Client: How does a binder grip a site that combines an exposed strand edge, greasy leucines and positively charged arginines? The target is the ferrous iron transporter FeoA-like domain-containing protein: MLSRSSDAVPLPLTDPSRPVVCVKVVAGHRLRQRLADLGIVPGTELNVVRPHAPGGPLVVEVRGSRLALGQGMAHGILVVPADTDGS

The starting design is a 94-residue minibinder: GPIEITFKDKNGEEIDPNFEYADIEVHRTPDYLLIIARSKSPKPVKVTVKLRYFDENGNLKDSEINVRLKPGEEFILLEDAETVRKIEVIFEEE

Modelled complex:
């Protein structure tokens, strides 16, 4: 079951040990398109690969690539827990 | 001010974007800076990214991340072009 949209939070504020699913990307057109090209769109599962330093880029894995996102950009990626495995 | 981007080996020596064990692409727009590094080394490569940027309070901050790339894997950095000031990308073959 998908989590309710009321549970959506910015990506940097999630528990980095748990996979999440993107539900919305809040960004200007050019950045939103670039994120889509990199695989970040509503429905995409994201895994935080490594703990990030406070304030530094967030590292996620998407479609087999490691992507380091600046905090401001990452805050525009709204996610919910990936709970298809009954967590 | 302009964004400084430097690619280095483990000894601190500056290397070309076409460095032998990684293909490098840099794309810059008014909104973002994108760096793509694809390993072409037959060995795992450690990538260290050192960043200098202004935070939301206007304070200059430094941060560092480390990523390990298997042969053929990509590392992608996407940063805010208005706040980032310096990026060092350091490659070390394991």
């Amino acid at each position: 079951m998908l989590s309710r949209s009321s549970d959506a939070v910015p990506l940097p504020l999630t528990d980095p040990s748990r996979p999440v699913v993107c539900v919305k990307v809040v960004a200007g057109h050019r950045l939103r398109q670039r994120l889509a090209d990199l695989g970040i769109v509503p429905g995409t599962e994201l895994n935080v690969v490594r703990p990030h330093a406070p304030g530094g880029p967030l590292v996620v894995e998407v479609r087999g690539s490691r992507l380091a996102l600046g905090q401001g950009m990452a805050h525009g990626i709204l996610v919910v827990p990936a709970d298809t495995d009954g967590s | 001010g302009p964004i400084e981007i430097t690619f280095k080996d483990k000894n601190g020596e500056e290397i070309d974007p076409n460095f032998e064990y990684a293909d490098i692409e840099v794309h810059r727009t008014p909104d973002y800076l994108l760096i793509i590094a694809r390993s072409k080394s037959p060995k795992p490569v450690k990538v260290t990214v050192k960043l200098r940027y202004f935070d939301e309070n206007g304070n200059l901050k430094d941060s560092e991340i480390n990523v390990r790339l298997k042969p053929g894997e990509e590392f992608i950095l996407l940063e805010d072009a208005e706040t980032v000031r310096k990026i060092e990308v350091i490659f070390e073959e394991e």

Consultant: It has to replace the water around those polar groups with suitable partners while covering the nonpolar surface. At the start, the binder's sixth strand pairs with the target backbone at R66, A68 and G70, and other binder residues meet the target's helical R30 and R34. All structures and binding outcomes here are computed estimates, with nothing measured.

Client: The first trial changes the binder with P17K and E79F. P17 has no stable target contact, and E79 only grazes target P57, G70 and M73.

Consultant: Predicted affinity rises, and both changes are kept. F79 rests against target P57, L69 and G70, while K17 makes no lasting contact. A ring probably suits this nonpolar patch better than a carboxylate, though the pairing leaves the credit uncertain.

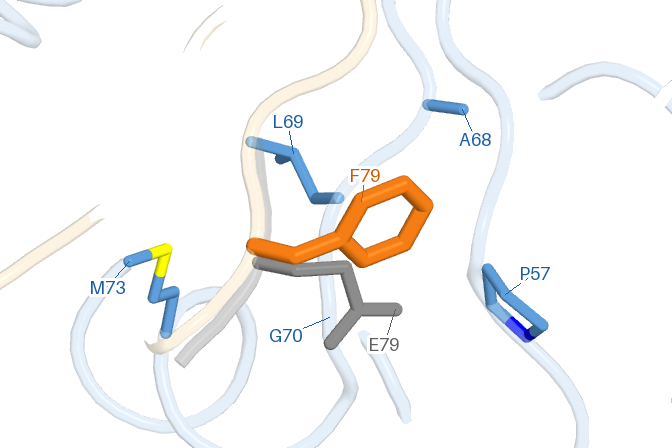
E79F beside target P57, L69 and G70, with the old side chain gray, the new one orange and target residues blue. These views use one predicted model apiece and draw its polar contacts as dashes; the text counts only contacts that most of the models share.

Client: What about D31M with L78W? D31 forms a salt bridge to target R30. L78 nestles among target L35, L69 and M73, its backbone bonded to A68 and G70.

Consultant: The modelled interface deteriorates sharply. M31 loses the bridge, and W78 reaches further, to target L31 and I77, while binder Y32 lets go of target R34. The bulky indole may push neighbouring contacts out of place.

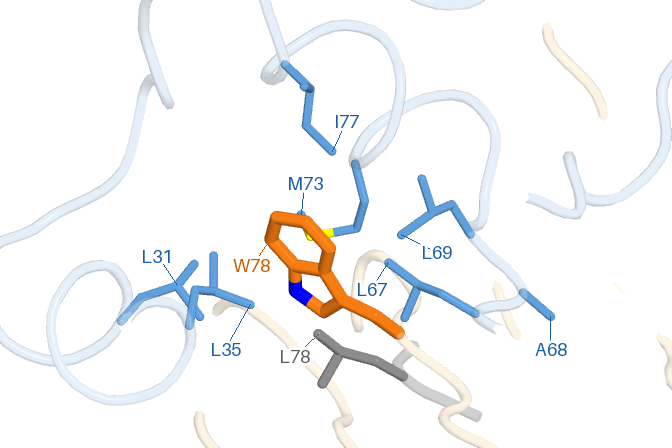
L78W among target L31, L35, L69, M73 and I77.

Client: Next come L51Y and F79Y. Both old residues touch target P57, and F79 also covers L69 and G70.

Consultant: Predicted affinity falls steeply. The tyrosines keep the same partners, so the contacts don't explain it. Burying hydroxyl groups without hydrogen-bond partners is one possible cost.

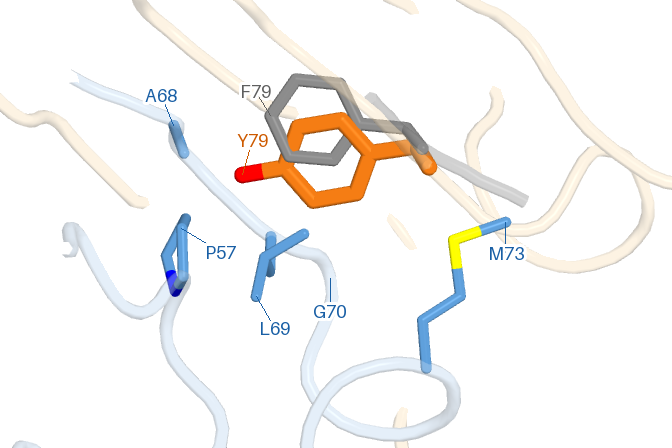
F79Y near target P57, L69 and G70.

Client: And F79Y with L78V, replacing the ring by target P57 and the leucine against target L35, L69 and M73?

Consultant: That is predicted to impair binding. Y79 retains its contacts and V78 its backbone bonds, but valine no longer reaches target L35. It may underfill the pocket, although the tyrosine could share the blame.

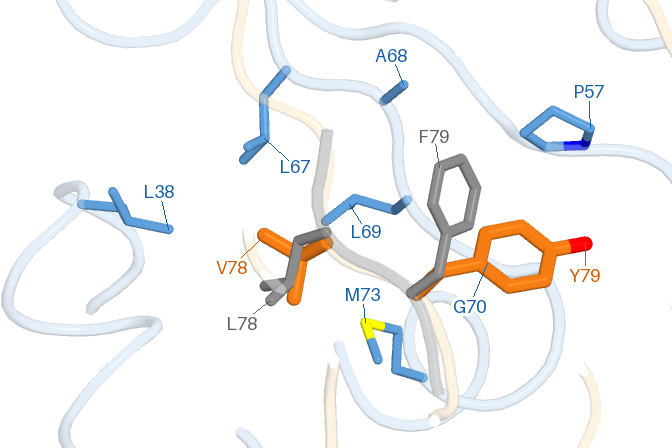
L78V and F79Y with target P57, L69, G70 and M73.

Client: Y53F and R68A? Y53 hydrogen-bonds to the backbone of target G55, and R68 has a backbone-mediated bond with target R66.

Consultant: Predicted affinity holds about level, and the best design so far stays. Both bonds disappear, while F53 lies against target G55 and G56, and binder I65 meets target V59. Either those bonds contribute little or the new packing compensates.

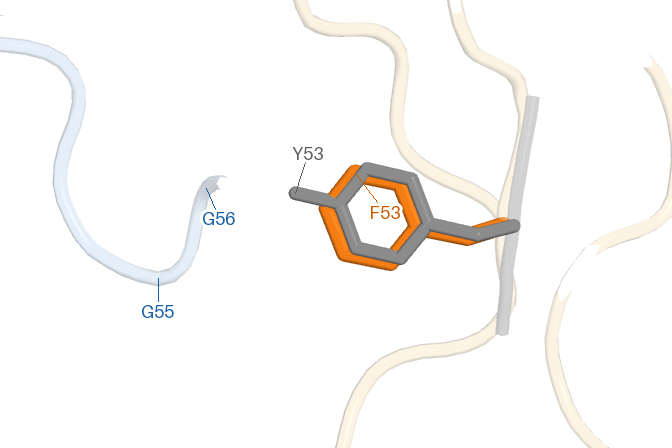
Y53F beside target G55 and G56.

Client: Then L51W and V67I. L51 leans on target P57, and V67 just brushes target R66.

Consultant: The modelled interface deteriorates badly, leaving no reliable placement of the binder. Both trials with a large ring at 51 fare poorly, suggesting limited room, but each includes another change.

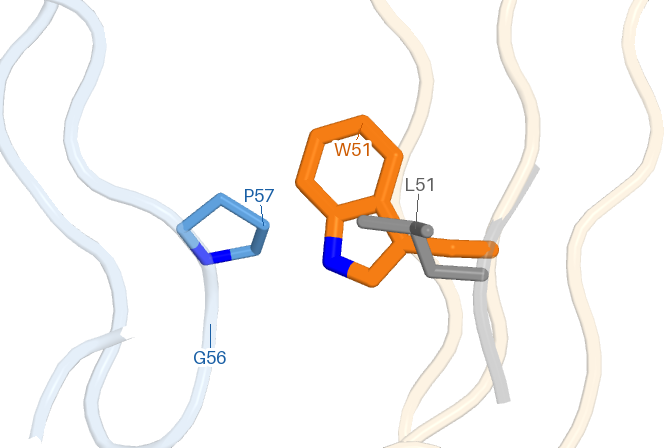
L51W near target G56 and P57.

Client: How about E74V with L78Q? E74 skims target S65 and R66, and L78 occupies the pocket by target L35, L69 and M73.

Consultant: Predicted affinity falls a long way. V74 gains a backbone bond to target R66, but Q78 keeps only M73 of those pocket contacts, and binder D31 and Y32 lose their bonds to the target arginines. An amide is probably a poor match for the greasy pocket.

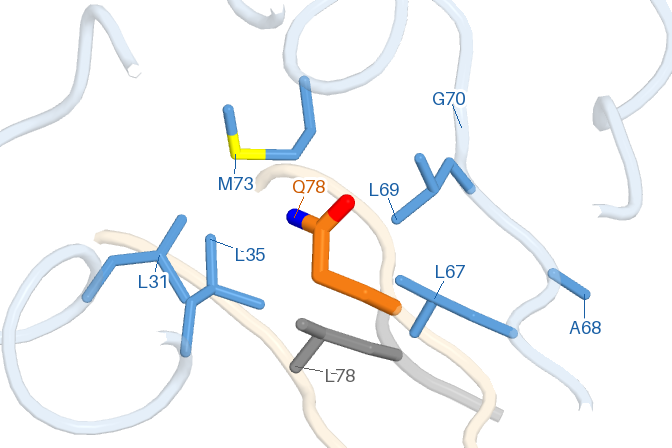
L78Q with target L31, L35, L69 and M73.

Client: I76V and L78R? I76 touches target L38 and L67 and pairs with the backbone of R66 and A68. L78 sits in the adjacent pocket.

Consultant: These are predicted to impair binding severely, and no dependable pose emerges. Plausibly, arginine brings charge into a nonpolar space while valine trims the packing next door.

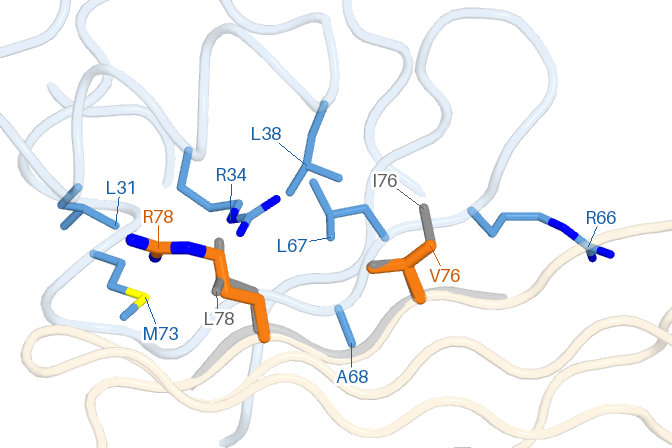
L78R and I76V laid onto the earlier design's pose, near target L31, R34, L38, L67 and M73.

Client: Consider E74D and L78E, again replacing the light contact with target S65 and R66 and the pocket leucine.

Consultant: Predicted affinity falls drastically, with no trustworthy docking arrangement. Stripping water from a carboxylate is costly, so the pocket probably disfavors either sign of charge.

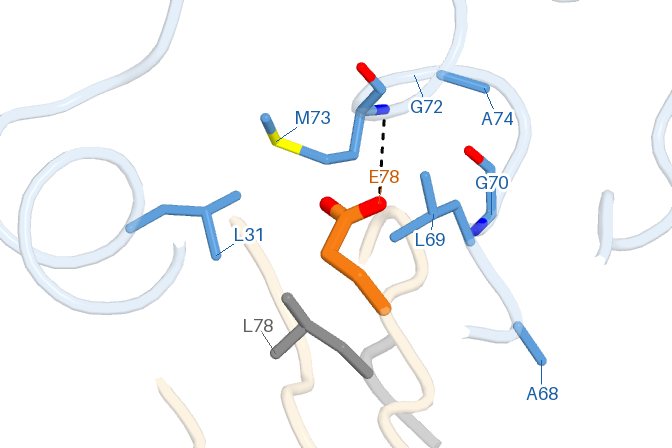
L78E near target L31, L69 and M73.

Client: What of I76Y and L77W? I76 lies against target L38 and L67, while L77 hardly reaches target A68.

Consultant: The modelled interface deteriorates. Y76 keeps its partners and W77 meets target A68, but binder F79 slips off target L69. The extra bulk may disturb how the strand sits.

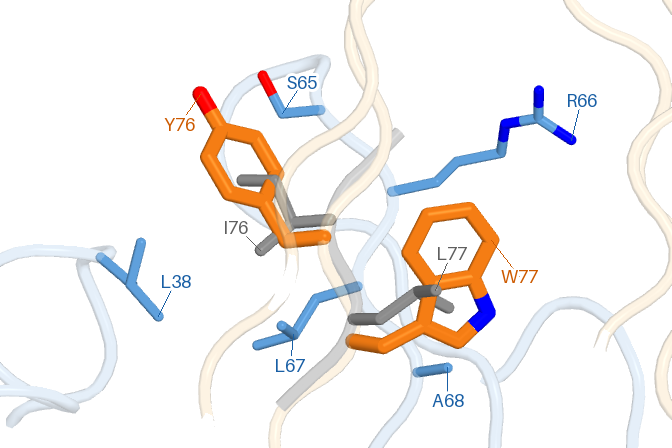
I76Y and L77W with target L38, L67 and A68.

Client: Y32Q and E73W? Y32 touches and hydrogen-bonds to target R34, and E73 forms a salt bridge with target R66.

Consultant: The pair is predicted to impair binding greatly. Q32 preserves the R34 contacts, while W73 turns to target E61 and G64. The salt bridge goes, as do binder R68's bond to target R66 and F79's contact with target L69. The loss may be spread over several places.

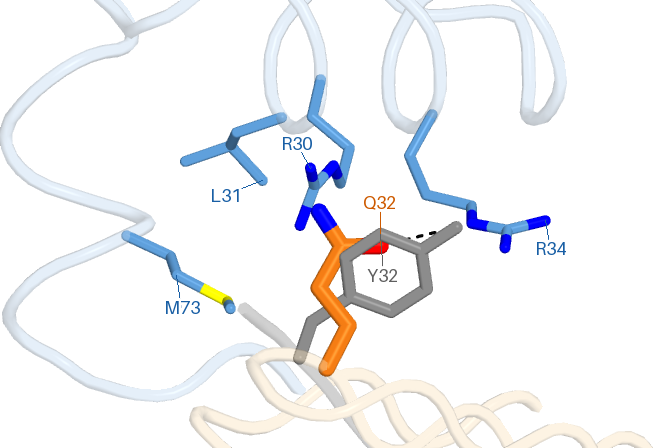
Y32Q beside target R30, L31 and R34.

Client: Now L34Q and L78F. Binder L34 rests on target R34, and L78 on target L35, L69 and M73.

Consultant: Predicted affinity falls. Q34 hydrogen-bonds to target R34, and F78 spreads onto target L31, R34 and L38. However, binder Y32 loses its bond to target R34 and I76 loses target L38. The ring seems to gain contacts at its neighbours' expense.

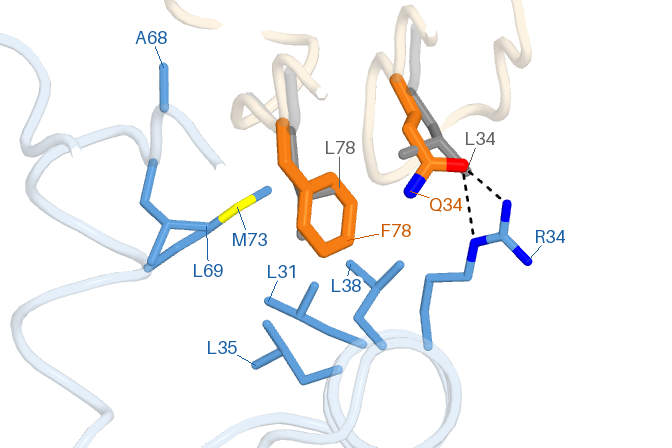
L78F and L34Q with target L31, R34, L35, L38 and M73.

Client: N66R and F75N? Binder N66 has no lasting contact, while F75 covers target R66 and A68.

Consultant: The modelled interface deteriorates markedly. Neither new residue engages the target, and binder R68 and E73 both release target R66. The ring may help seat that arginine, and added positive charge nearby could also repel it.

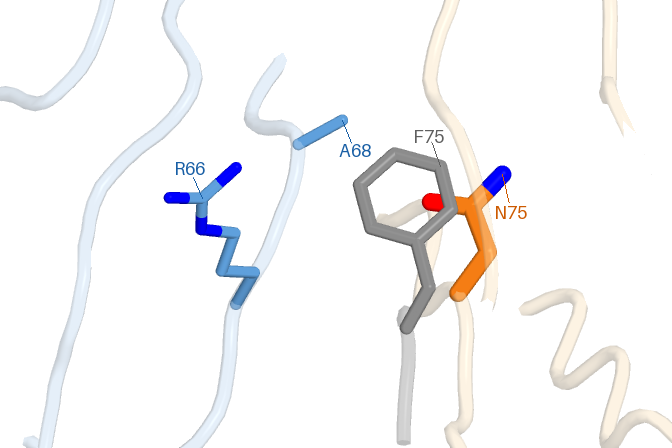
F75N near target R66 and A68.

Client: How do V49A and E74N fare? V49 makes no stable contact, and E74 grazes target S65 and R66.

Consultant: They are predicted to improve binding and are carried forward. A49 stays out of contact, while N74 hydrogen-bonds to target S65 and pairs with the backbone of R66. Valine made that backbone bond too, so the amide's S65 bond may be its particular advantage. Binder L78 also reaches target L31. The gain comes despite D31 losing its bridge to target R30 and F79 leaving target L69.

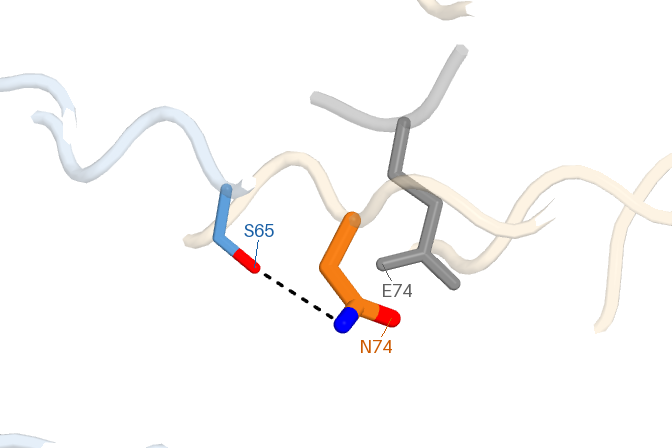
E74N beside target S65.

Client: Next are N74I and I76R. N74 has those bonds to target S65 and R66, and I76 touches target L38 and L67.

Consultant: Predicted affinity falls. I74 loses both bonds. R76 keeps the old partners and bonds to target S65, but it sets a charge beside leucines, which is probably a poor exchange.

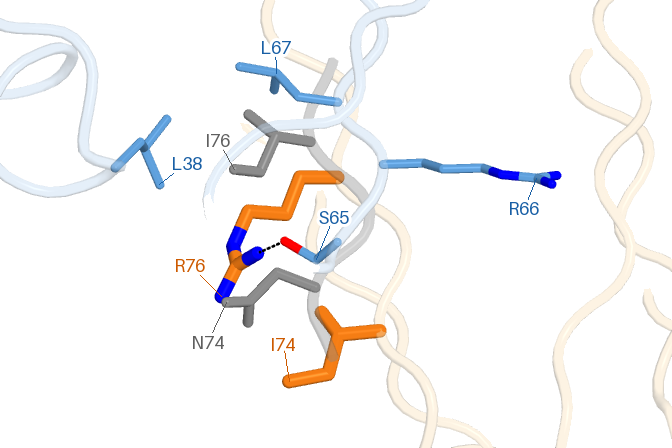
I76R and N74I with target L38, S65, R66 and L67.

Client: Y53H and D80A? Y53 bonds to target G55 and now lies along G56 and P57, while D80 touches target G72 and M73.

Consultant: The modelled interface is essentially as good as before, and the changes are not kept. H53 retains only target G56, and A80 scarcely meets target Q71 and M73. Both positions appear tolerant.

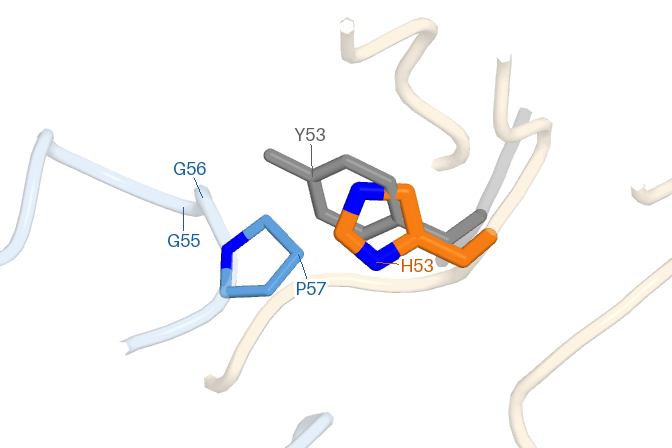
Y53H beside target G55, G56 and P57.

Client: What about F19N and H27E? F19 has no persistent target contact, and H27 lies against target R34.

Consultant: The modelled interface improves, making this the best design so far. N19 makes no lasting contact. E27 forms salt bridges with target R30 and R34, and binder E25 also bridges to R34. Matching these arginines with negative charge is the likely benefit, even though binder E73 loses its bridge to target R66.

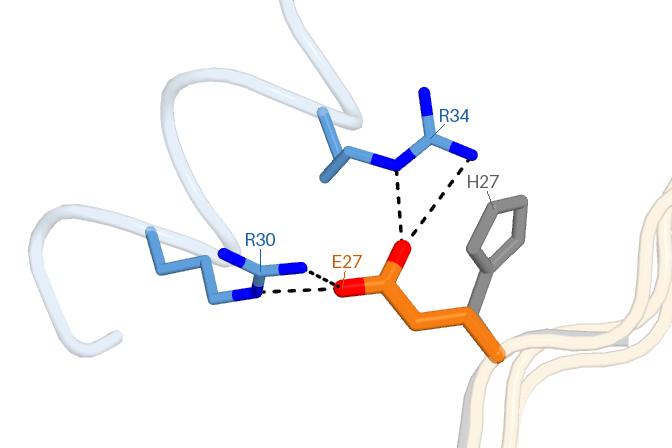
H27E with target R30 and R34.

Client: And E56Q with L78M? E56 brushes target G55, and L78 contacts target L31, L35, L69 and M73.

Consultant: Predicted affinity stays about the same, so neither is adopted. Q56 has no stable contact. M78 keeps the backbone bonds and target L35 and M73, trading L31 and L69 for R34 and L38. A flexible nonpolar chain near leucine's size apparently fits.

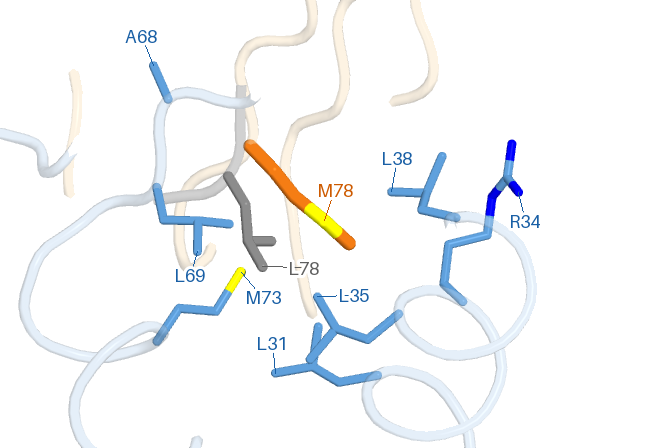
L78M among target L31, R34, L35, L38, L69 and M73.

Client: Which design is best overall?

Consultant: The one carrying P17K, F19N, H27E, V49A, E74N and E79F. Its predicted binding is far better than the start's, and its interface is modelled with confidence: GPIEITFKDKNGEEIDKNNEYADIEVERTPDYLLIIARSKSPKPVKVTAKLRYFDENGNLKDSEINVRLKPGENFILLFDAETVRKIEVIFEEE

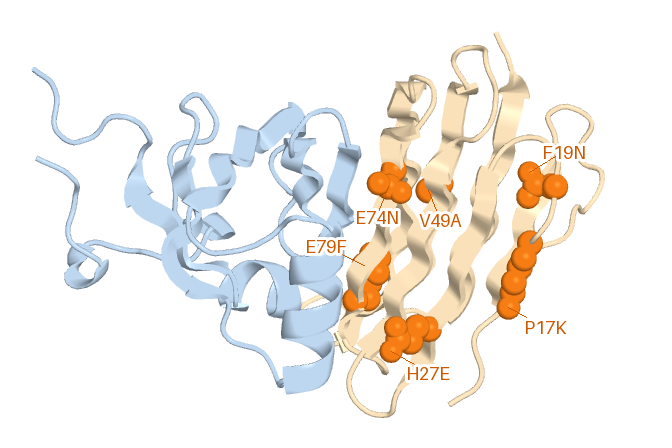
The final complex, with the target pale blue, the binder pale orange and side chains that differ from the start as orange spheres.

Client: So what does this target want from a binder?

Consultant: The predictions favor a strand whose positions 74, 76 and 78 pair with the backbone of target R66, A68 and G70. Along it, they favor asparagine at 74, phenylalanine at 75 over target R66 and A68, isoleucine at 76 against target L38 and L67, leucine or methionine in the pocket at 78, and phenylalanine at 79 by target P57. Glutamates at binder 25 and 27 complement the helical arginines, while 53 and 80 look forgiving.

They disfavor polar, charged, shorter or aromatic residues at 78, tyrosine or arginine at 76, large rings at 51 and tyrosine at 79. Since changes always come in pairs, individual attributions remain inferences, best supported by the repeated pattern at 78.